Engineer: What is the target, and where does the binder sit on it?

Analyst: It is a DUF1993 domain-containing protein, possibly just one domain of it. The site combines loops with parts of helices and strands. All structures and outcomes here are computed, so they are predictions of binding rather than measurements.

Engineer: The target sequence is: MSISLYDLSVGTYTQIVEAATGFLQKGAEHCREKGLDPAELVDARLYPDMANFHFQVVCITHHSLGAIRSLESGAFSPPSYPEVDYAGLQKMTATTLETLRGLDRAKVDALGGGQVVFRMGKMELPFTAENFIRTFSLPNFFFHATTAYDLLRSKGVSIGKIDFLGKMAIGVQA

The starting design, a 66-residue minibinder, is: MSEEEKNLRPIIRDLDGNILAEYGPERPTYEEVEKVLDENFDKMTIDDQLYAVSLGMGDAPKIKRR

In silico complex, binder last:
């Protein structure tokens, strides 16, 4: 029995995006409890030449719902970069979660066997739908989700591995 | 900042090794990288194109100038 495209993509994205709404909320609570300006988290970087927290969270949404939309359109490009504050990042993530939860399994599975082209200027990297998800989007998604998590953790936000994993599919029932 | 770190830059090169763009010490924006890719695509190897892409995505190492 093979995993469906829906379970591989939407299933994985939904689990981690839901977890991200939770650890973003803990980041906001940390700022309130410590009297910190959340803008310092928004602009924070793990290292000076890495993208800031803002970009990391935008990429959580872009490499999840954005990836599914690219299966529909046939094209994927770098994200827009809206000017939002911490609450705006929370809203983007929550909106992404609600949209992912509403996606129809049959429609997503029907996108299998299609093509997605990554474009950046004249650069084009063609993928099958499955290879795009497996080898491009999921690795990027986890890179950015982990970087966002680690940024908050490095600033002292009280989060741990369970906050990142969220709701695991526990059980052996097929 | 060490002297070694001061000499590292985000640099995009063509297939002959010529510098097409040099940034820094701050990373380029996505749009700056996209412009370089658009203007020089046919003069770049796939590896140079992929490095440029990683710069535009906000996470690529700085490299030494020659």
């Amino acid at each position: 029995m093979s995993i469906s495209l829906y379970d591989l993509s939407v299933g994985t994205y939904t689990q981690i995006v839901e977890a991200a709404t939770g650890f973003l909320q803990k980041g906001a609570e940390h700022c309130r409890e410590k009297g910190l300006d959340p803008a310092e988290l928004v602009d924070a970087r793990l290292y000076p030449d890495m993208a800031n927290f803002h970009f990391q969270v935008v990429c959580i949404t872009h490499h999840s719902l954005g990836a599914i939309r690219s299966l529909e359109s046939g094209a994927f490009s770098p994200p827009s970069y809206p000017e939002v504050d911490y609450a705006g990042l929370q809203k983007m993530t929550a909106t992404t979660l609600e949209t992912l939860r509403g996606l129809d399994r049959a429609k997503v599975d029907a996108l299998g066997g299609g093509q997605v082209v990554f474009r950046m200027g004249k650069m084009e990297l063609p993928f099958t739908a499955e290879n795009f998800i497996r080898t491009f989007s999921l690795p990027n998604f986890f890179f950015h989700a982990t970087t966002a998590y680690d940024l908050l953790r490095s600033k002292g936000v009280s989060i741990g591995k369970i906050d990142f994993l969220g709701k695991m599919a526990i059980g052996v029932q097929a | 900042m060490s002297e070694e770190e001061k000499n590292l830059r985000p640099i995009i090169r063509d297939l002959d090794g010529n510098i097409l763009a040099e940034y820094g010490p701050e990373r380029p924006t996505y749009e700056e990288v996209e412009k370089v890719l658009d203007e020089n695509f046919d003069k770049m190897t796939i590896d140079d194109q992929l490095y440029a892409v990683s710069l535009g995505m906000g996470d690529a190492p700085k490299i030494k100038r020659r």

How do they meet?

Analyst: The binder's second and third helices gather around the target's Met120, Gly121, Lys122 and Met123. Binder loops reach the target's Asp49 and Phe143. Each trial mutates the best design so far, called the reference.

Engineer: Is Leu37→Ala/Leu50→Phe likely to strengthen binding?

Analyst: No, it is predicted to weaken it. In the reference, Leu37 in the second helix rests on target Met120, and Leu50 in the third lies against target Met123 and Leu125. The variant has no reliable pose. Alanine may leave a gap, or phenylalanine may crowd its neighbors.

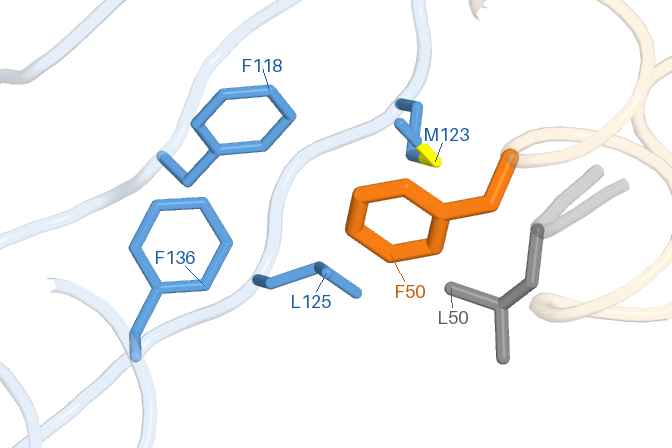
Leu50→Phe near target Phe118, Met123, Leu125 and Phe136, with the old side chain gray, the new one orange and target residues blue. The close-ups each come from a single predicted structure, whose polar contacts are dashed; the description keeps to bonds found in a majority of the models.

Engineer: Would Phe41→His/Ala52→Asn bind better or worse than the reference?

Analyst: Worse, by prediction. Phe41 in the second helix covers target Lys122 and Met123, while Ala52 in the third only grazes target Met120. Both replacements are more polar, which may suit these methionines poorly, but the variant's placement is too uncertain to tell.

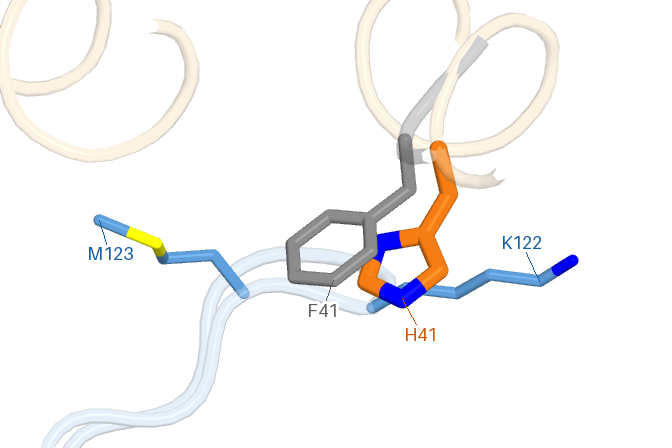
Phe41→His beside target Lys122 and Met123, with the variant laid onto the earlier design's pose.

Engineer: Which direction does binding move with Asp38→Glu/Met57→Asn?

Analyst: Downward, in the model. Asp38 in the second helix touches target Gly121 and hydrogen-bonds with target Lys122, including its backbone. Met57 in the third brushes target Phe55 and Asn140. Glutamate keeps the charge but adds length, which could upset the hydrogen bonds, though no dependable pose shows this.

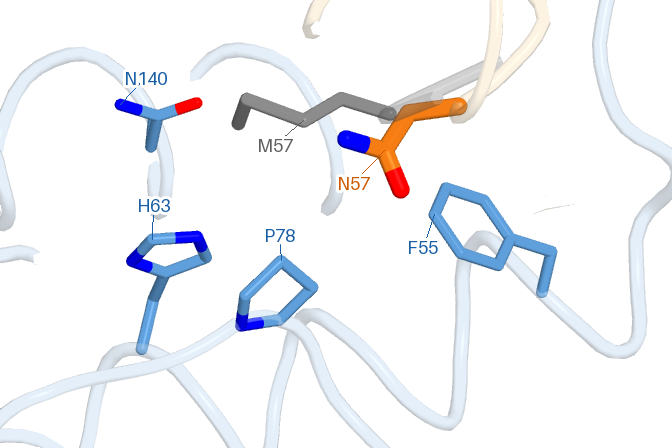
Met57→Asn with target Phe55, His63, Pro78 and Asn140.

Engineer: Predict how Leu37→Ala/Met57→Phe/Gly58→Ile shifts affinity.

Analyst: Affinity likely drops. Alanine again shortens the side chain on target Met120. The other mutations add bulk, including at loop residue Gly58, which skims target Met50 and Ala51. Isoleucine also restricts the backbone far more than glycine. With no settled pose, the cause stays open.

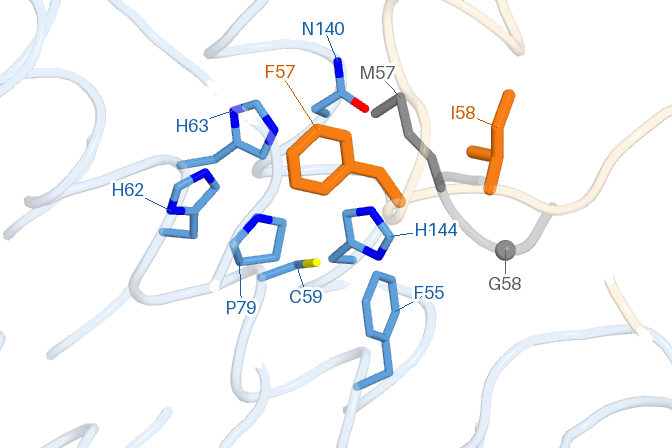
Met57→Phe/Gly58→Ile with target Phe55, Cys59, His62, His63, Pro79, Asn140 and His144.

Engineer: Is Ile46→Arg/Met57→His/Ala60→Asn likely to strengthen binding?

Analyst: No, it probably weakens it. All start with faint contacts: Ile46 in the third helix with target Met123, Met57 with target Phe55 and Asn140, and loop residue Ala60 with target Asp49. The model cannot place the variant confidently, and such light contacts don't explain the loss.

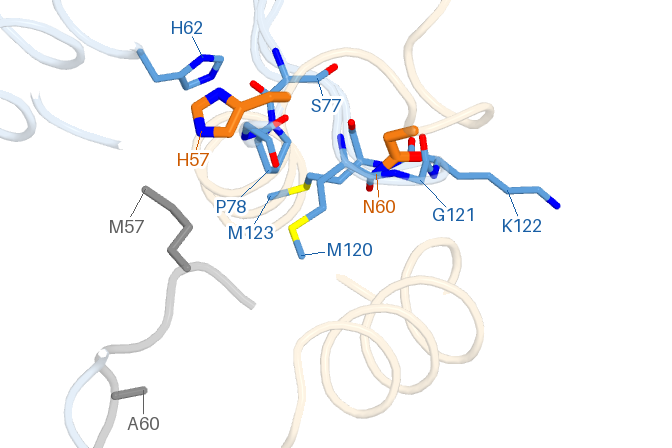
Met57→His/Ala60→Asn, laid onto the earlier design's pose, with target His62, Ser77, Pro78, Pro79 and Met120 through Met123.

Engineer: Would Gln49→Met/Asp59→Thr bind better or worse?

Analyst: Better, by prediction, so it becomes the reference. Binder position 49, in the third helix, keeps its contact with target Met123 but is now hydrophobic. In the loop, Asp59 lies against target Phe143, whereas Thr59 just brushes target Phe55 and His144. Both changes plausibly reduce the cost of shedding water beside nonpolar groups.

Elsewhere, binder Met1, Leu37 and Ile46 gain contacts with target Pro48, Met123 and Leu125, respectively. Binder Glu34 and Asp38 each lose a hydrogen bond, and Phe41 leaves target Met123.

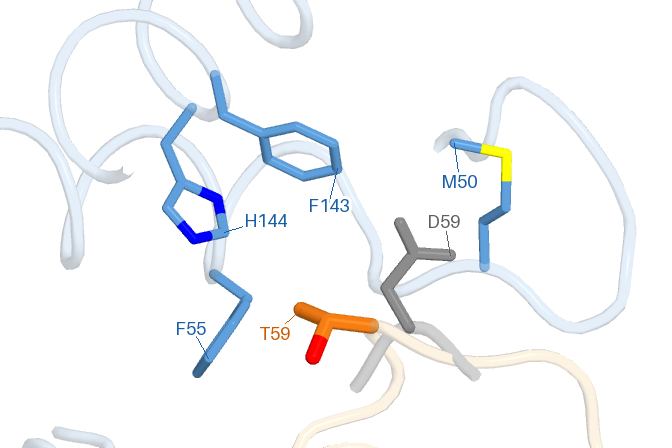
Asp59→Thr with target Met50, Phe55, Phe143 and His144.

Engineer: Which way does binding move with Leu37→Lys/Met57→Leu/Lys62→Arg?

Analyst: Sharply downward, the model predicts. In the reference, Leu37 sits against target Met120 and Met123, Met57 against target Phe55 and Pro78, and loop residue Lys62 against target Asp49. No trustworthy pose emerges. A charge between methionines is a reasonable suspect, since the other swaps are conservative.

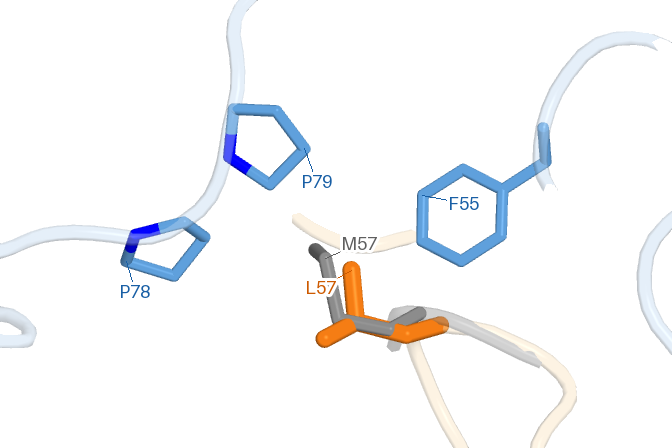
Met57→Leu with target Phe55, Pro78 and Pro79.

Engineer: What shift in affinity do you predict for Leu37→Ile/Lys64→Arg?

Analyst: Affinity likely rises, and both mutations carry forward. Ile37 keeps target Met120 and gives up Met123, which binder Leu50 picks up. Binder Arg27 stops resting on target Asp49. Loop position 64 has no lasting contact before or after. Isoleucine preserves leucine's size and hydrophobicity in a different shape, so a subtler fit is possible, though unproven.

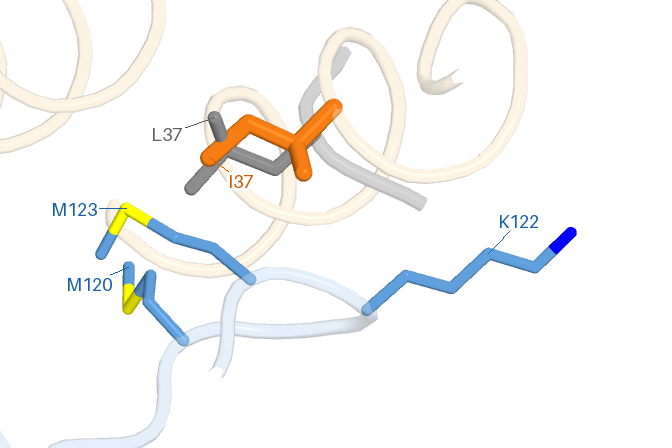
Leu37→Ile with target Met120, Lys122 and Met123.

Engineer: Is Tyr30→Ile/Asp38→Ser/Phe41→Trp likely to strengthen binding?

Analyst: No, weaker binding is expected. Tyr30 in the second helix spans target Pro78 and Met120 and hydrogen-bonds to the backbone of target Pro79. Isoleucine, lacking the ring and hydroxyl, hardly reaches Met120. Ser38 loses aspartate's hydrogen bond and only skims target Gly121 and Lys122. Trp41 retains the Lys122 contact, and binder Arg27 returns to target Asp49. The losses at 30 and 38 seem the likeliest explanation.

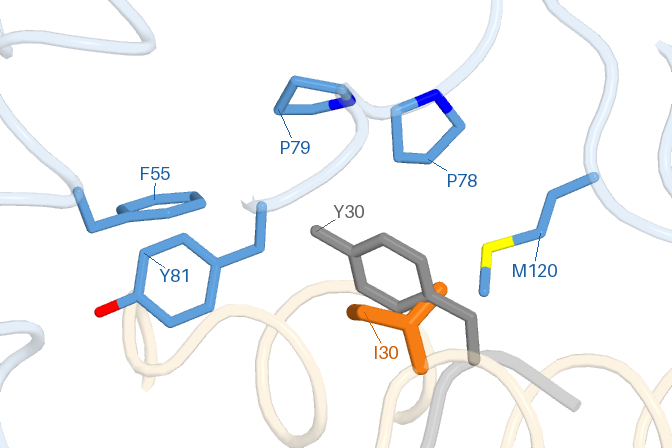
Tyr30→Ile with target Phe55, Pro78, Pro79, Tyr81 and Met120.

Engineer: Would Pro10→Ala/Met57→Glu/Lys62→Met/Ile63→Glu bind better or worse?

Analyst: Better, the model predicts, making this the reference. Glu57 keeps target Phe55 but lets go of Pro78. Where Lys62 scarcely meets target Asp49, Met62 lies against it and hydrogen-bonds to it through its own backbone. Positions 10, in a strand, and 63, in a loop, make no steady contact either way.

Binder Glu4 gains a hydrogen bond to target Tyr47, and binder Glu5 and Leu8 settle on target Pro48. This broader hold may outweigh the lost salt bridge between binder Arg27 and target Asp49.

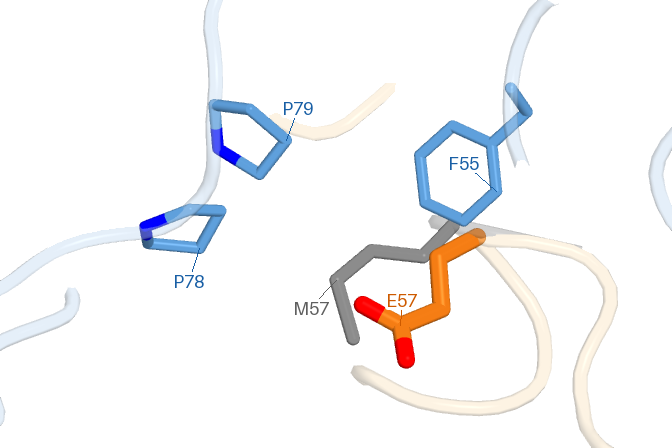
Met57→Glu with target Phe55, Pro78 and Pro79.

Engineer: Where does binding go with Leu8→Phe/Arg27→Leu/Phe41→Pro/Gly58→Ala?

Analyst: Steeply downward, by prediction, with no credible pose. In the reference's loops, Leu8 touches target Pro48 and Asp49, Arg27 hydrogen-bonds to that aspartate's backbone, and Gly58 shares a backbone hydrogen bond with target Ala51. Leucine cannot replace arginine's side-chain bond, and alanine may strain the loop. Proline removes the ring on target Lys122 and could disrupt the second helix. Any of these might contribute.

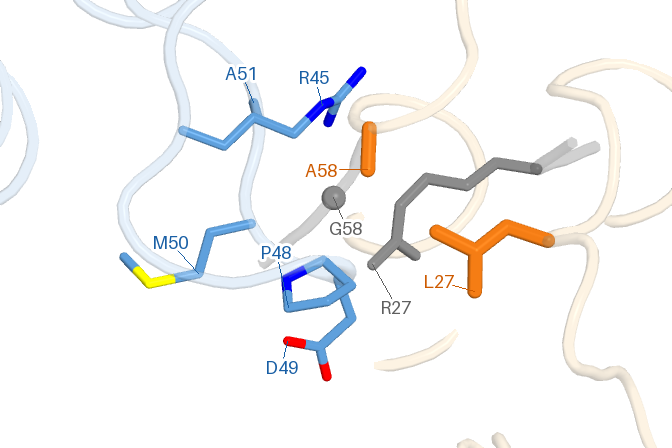
Gly58→Ala/Arg27→Leu with target Arg45, Pro48, Asp49, Met50 and Ala51.

Engineer: Predict the direction of affinity with Lys6→Arg/Thr59→Asp.

Analyst: It likely drops. Position 6, in the first helix, stays clear of the target. Thr59 grazes target Phe143 and His144, while the restored aspartate presses on Phe143. Added contact need not help when it puts a carboxylate against a nonpolar ring. That inference fits the earlier gain with threonine, although neither swap comes alone.

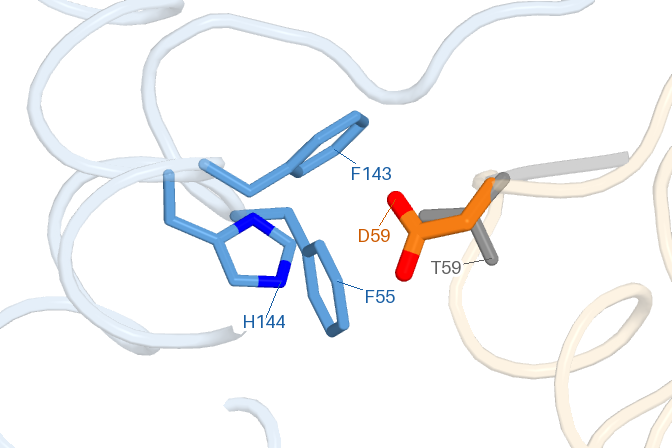
Thr59→Asp with target Phe55, Phe143 and His144.

Engineer: Is Glu5→Met/Ile37→Val/Pro61→His likely to strengthen binding?

Analyst: No, it probably weakens it greatly. Met5 in the first helix keeps target Pro48. Val37 rests on target Met120, where isoleucine now only brushes Met120 and Met123. In the loop, His61 turns proline's faint contact with target Asp49 into a hydrogen bond. Binder Phe41 and Val53 gain target Met123 as Leu50 loses it, and binder Glu4 loses its bond to target Tyr47. These mixed changes don't explain so large a fall.

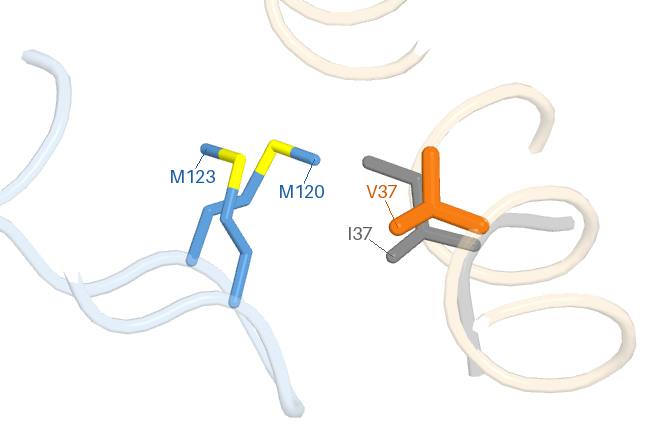
Ile37→Val with target Met120 and Met123.

Engineer: Would Thr29→Asn/Glu31→Lys/Glu34→Lys/Glu57→Asn bind better or worse?

Analyst: It is predicted to bind worse. Glu34 in the second helix contacts target Met120 and Gly121 and hydrogen-bonds to the glycine's backbone. Lys34 keeps only a touch on Gly121, perhaps because lysine cannot accept a hydrogen bond. Asn57 still meets target Phe55, and positions 29 and 31 have no regular partner. The binder also becomes more positive, which may matter.

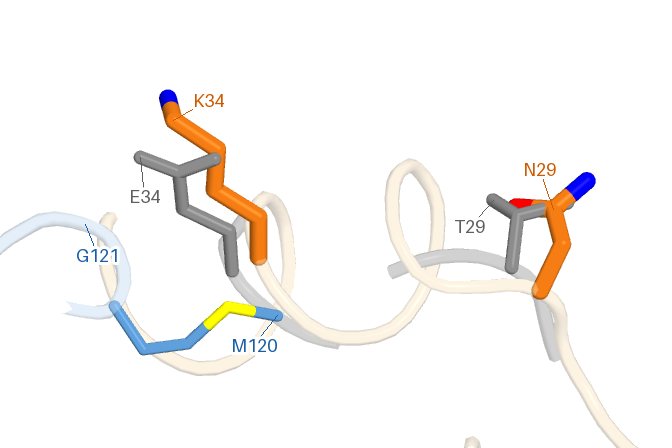
Glu34→Lys/Thr29→Asn with target Met120 and Gly121.

Engineer: Which direction does binding take with Leu50→Trp/Glu57→Asp?

Analyst: Downward, in the prediction. Trp50 keeps leucine's partners, target Met123 and Leu125, and adds target Phe118 and Phe136. Binder Ile37 and Val53 gain target Met123, and Asp57 stays on target Phe55. The extra contacts don't account for a loss. The large ring may fit awkwardly, consistent with the earlier phenylalanine variant, or the shorter acid may be responsible.

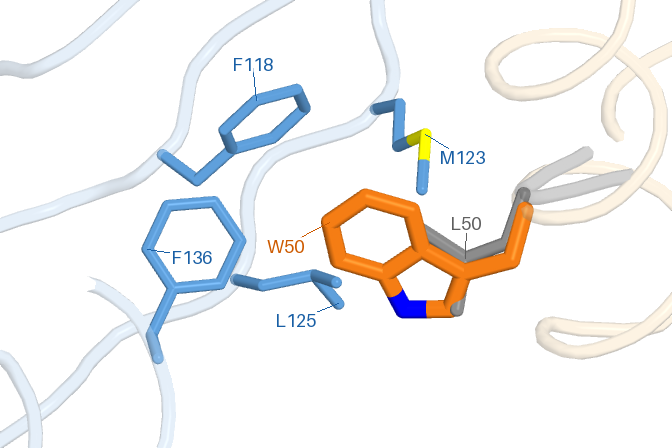
Leu50→Trp with target Phe118, Met123, Leu125 and Phe136.

Engineer: Predict how Glu32→Gln/Ser54→Gly/Gly56→Ala shifts affinity.

Analyst: Affinity likely rises, and the variant becomes the reference. Position 32 is in the second helix, and 54 and 56 are in the third. None holds a contact with the target before or after, so contacts offer no explanation. Alanine might steady the helix, though the new glycine would tend to do the opposite.

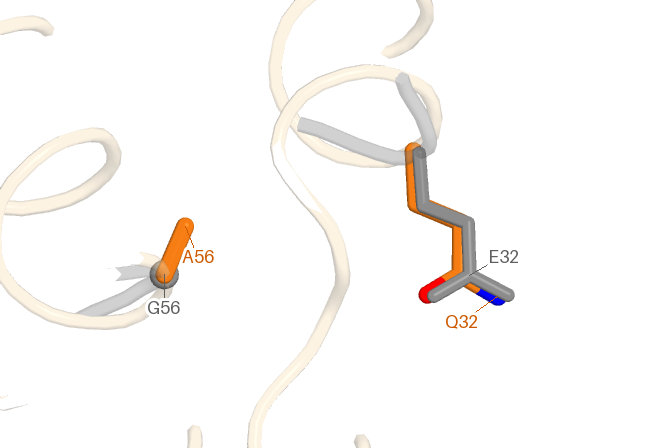
Gly56→Ala/Glu32→Gln, with no target residue close enough to be drawn.

Engineer: Which design is best overall?

Analyst: That last variant, predicted to bind far better than the start, with a confidently modelled interface. Its sequence is: MSEEEKNLRAIIRDLDGNILAEYGPERPTYEQVEKVIDENFDKMTIDDMLYAVGLAEGTAPMERRR

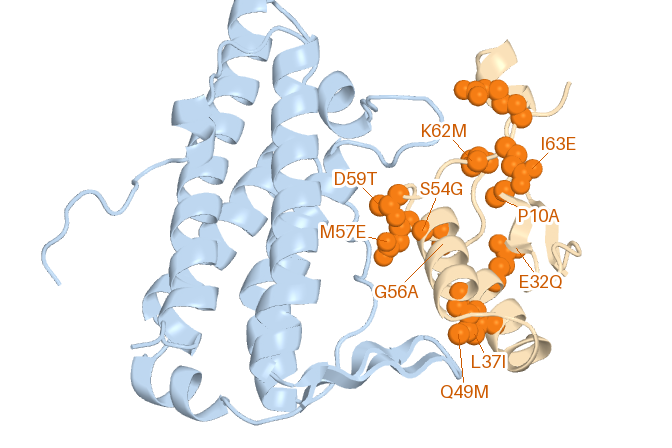
The whole final complex, with the target pale blue, the binder pale orange and side chains that differ from the start as orange spheres.

Engineer: So what does this target want from a binder?

Analyst: The predictions favor hydrophobic cover for target Met120, Met123 and Leu125, from binder Tyr30, Val33, Phe41, Ile46, Met49, Leu50 and Val53, with isoleucine nearby at 37. They favor acids at binder 34 and 38, hydrogen-bonding to the backbone of target Gly121 and Lys122.

They also favor a hold on target Tyr47 through Ala51. Binder Glu4 and Arg64 hydrogen-bond to Tyr47, Glu5 and Leu8 rest on Pro48, and the backbones of Met62 and Gly58 bond to Asp49 and Ala51. Binder Glu57 meets target Phe55, while Arg27 sits near target Arg45, a possible repulsion.

Since mutations always come in groups, the cautions are tentative. The predictions disfavor shrinking or charging binder position 37, large rings at 50, lysine at 34, aspartate at 59, and replacing Tyr30, Asp38 or Gly58. They do not reward extra contact for its own sake.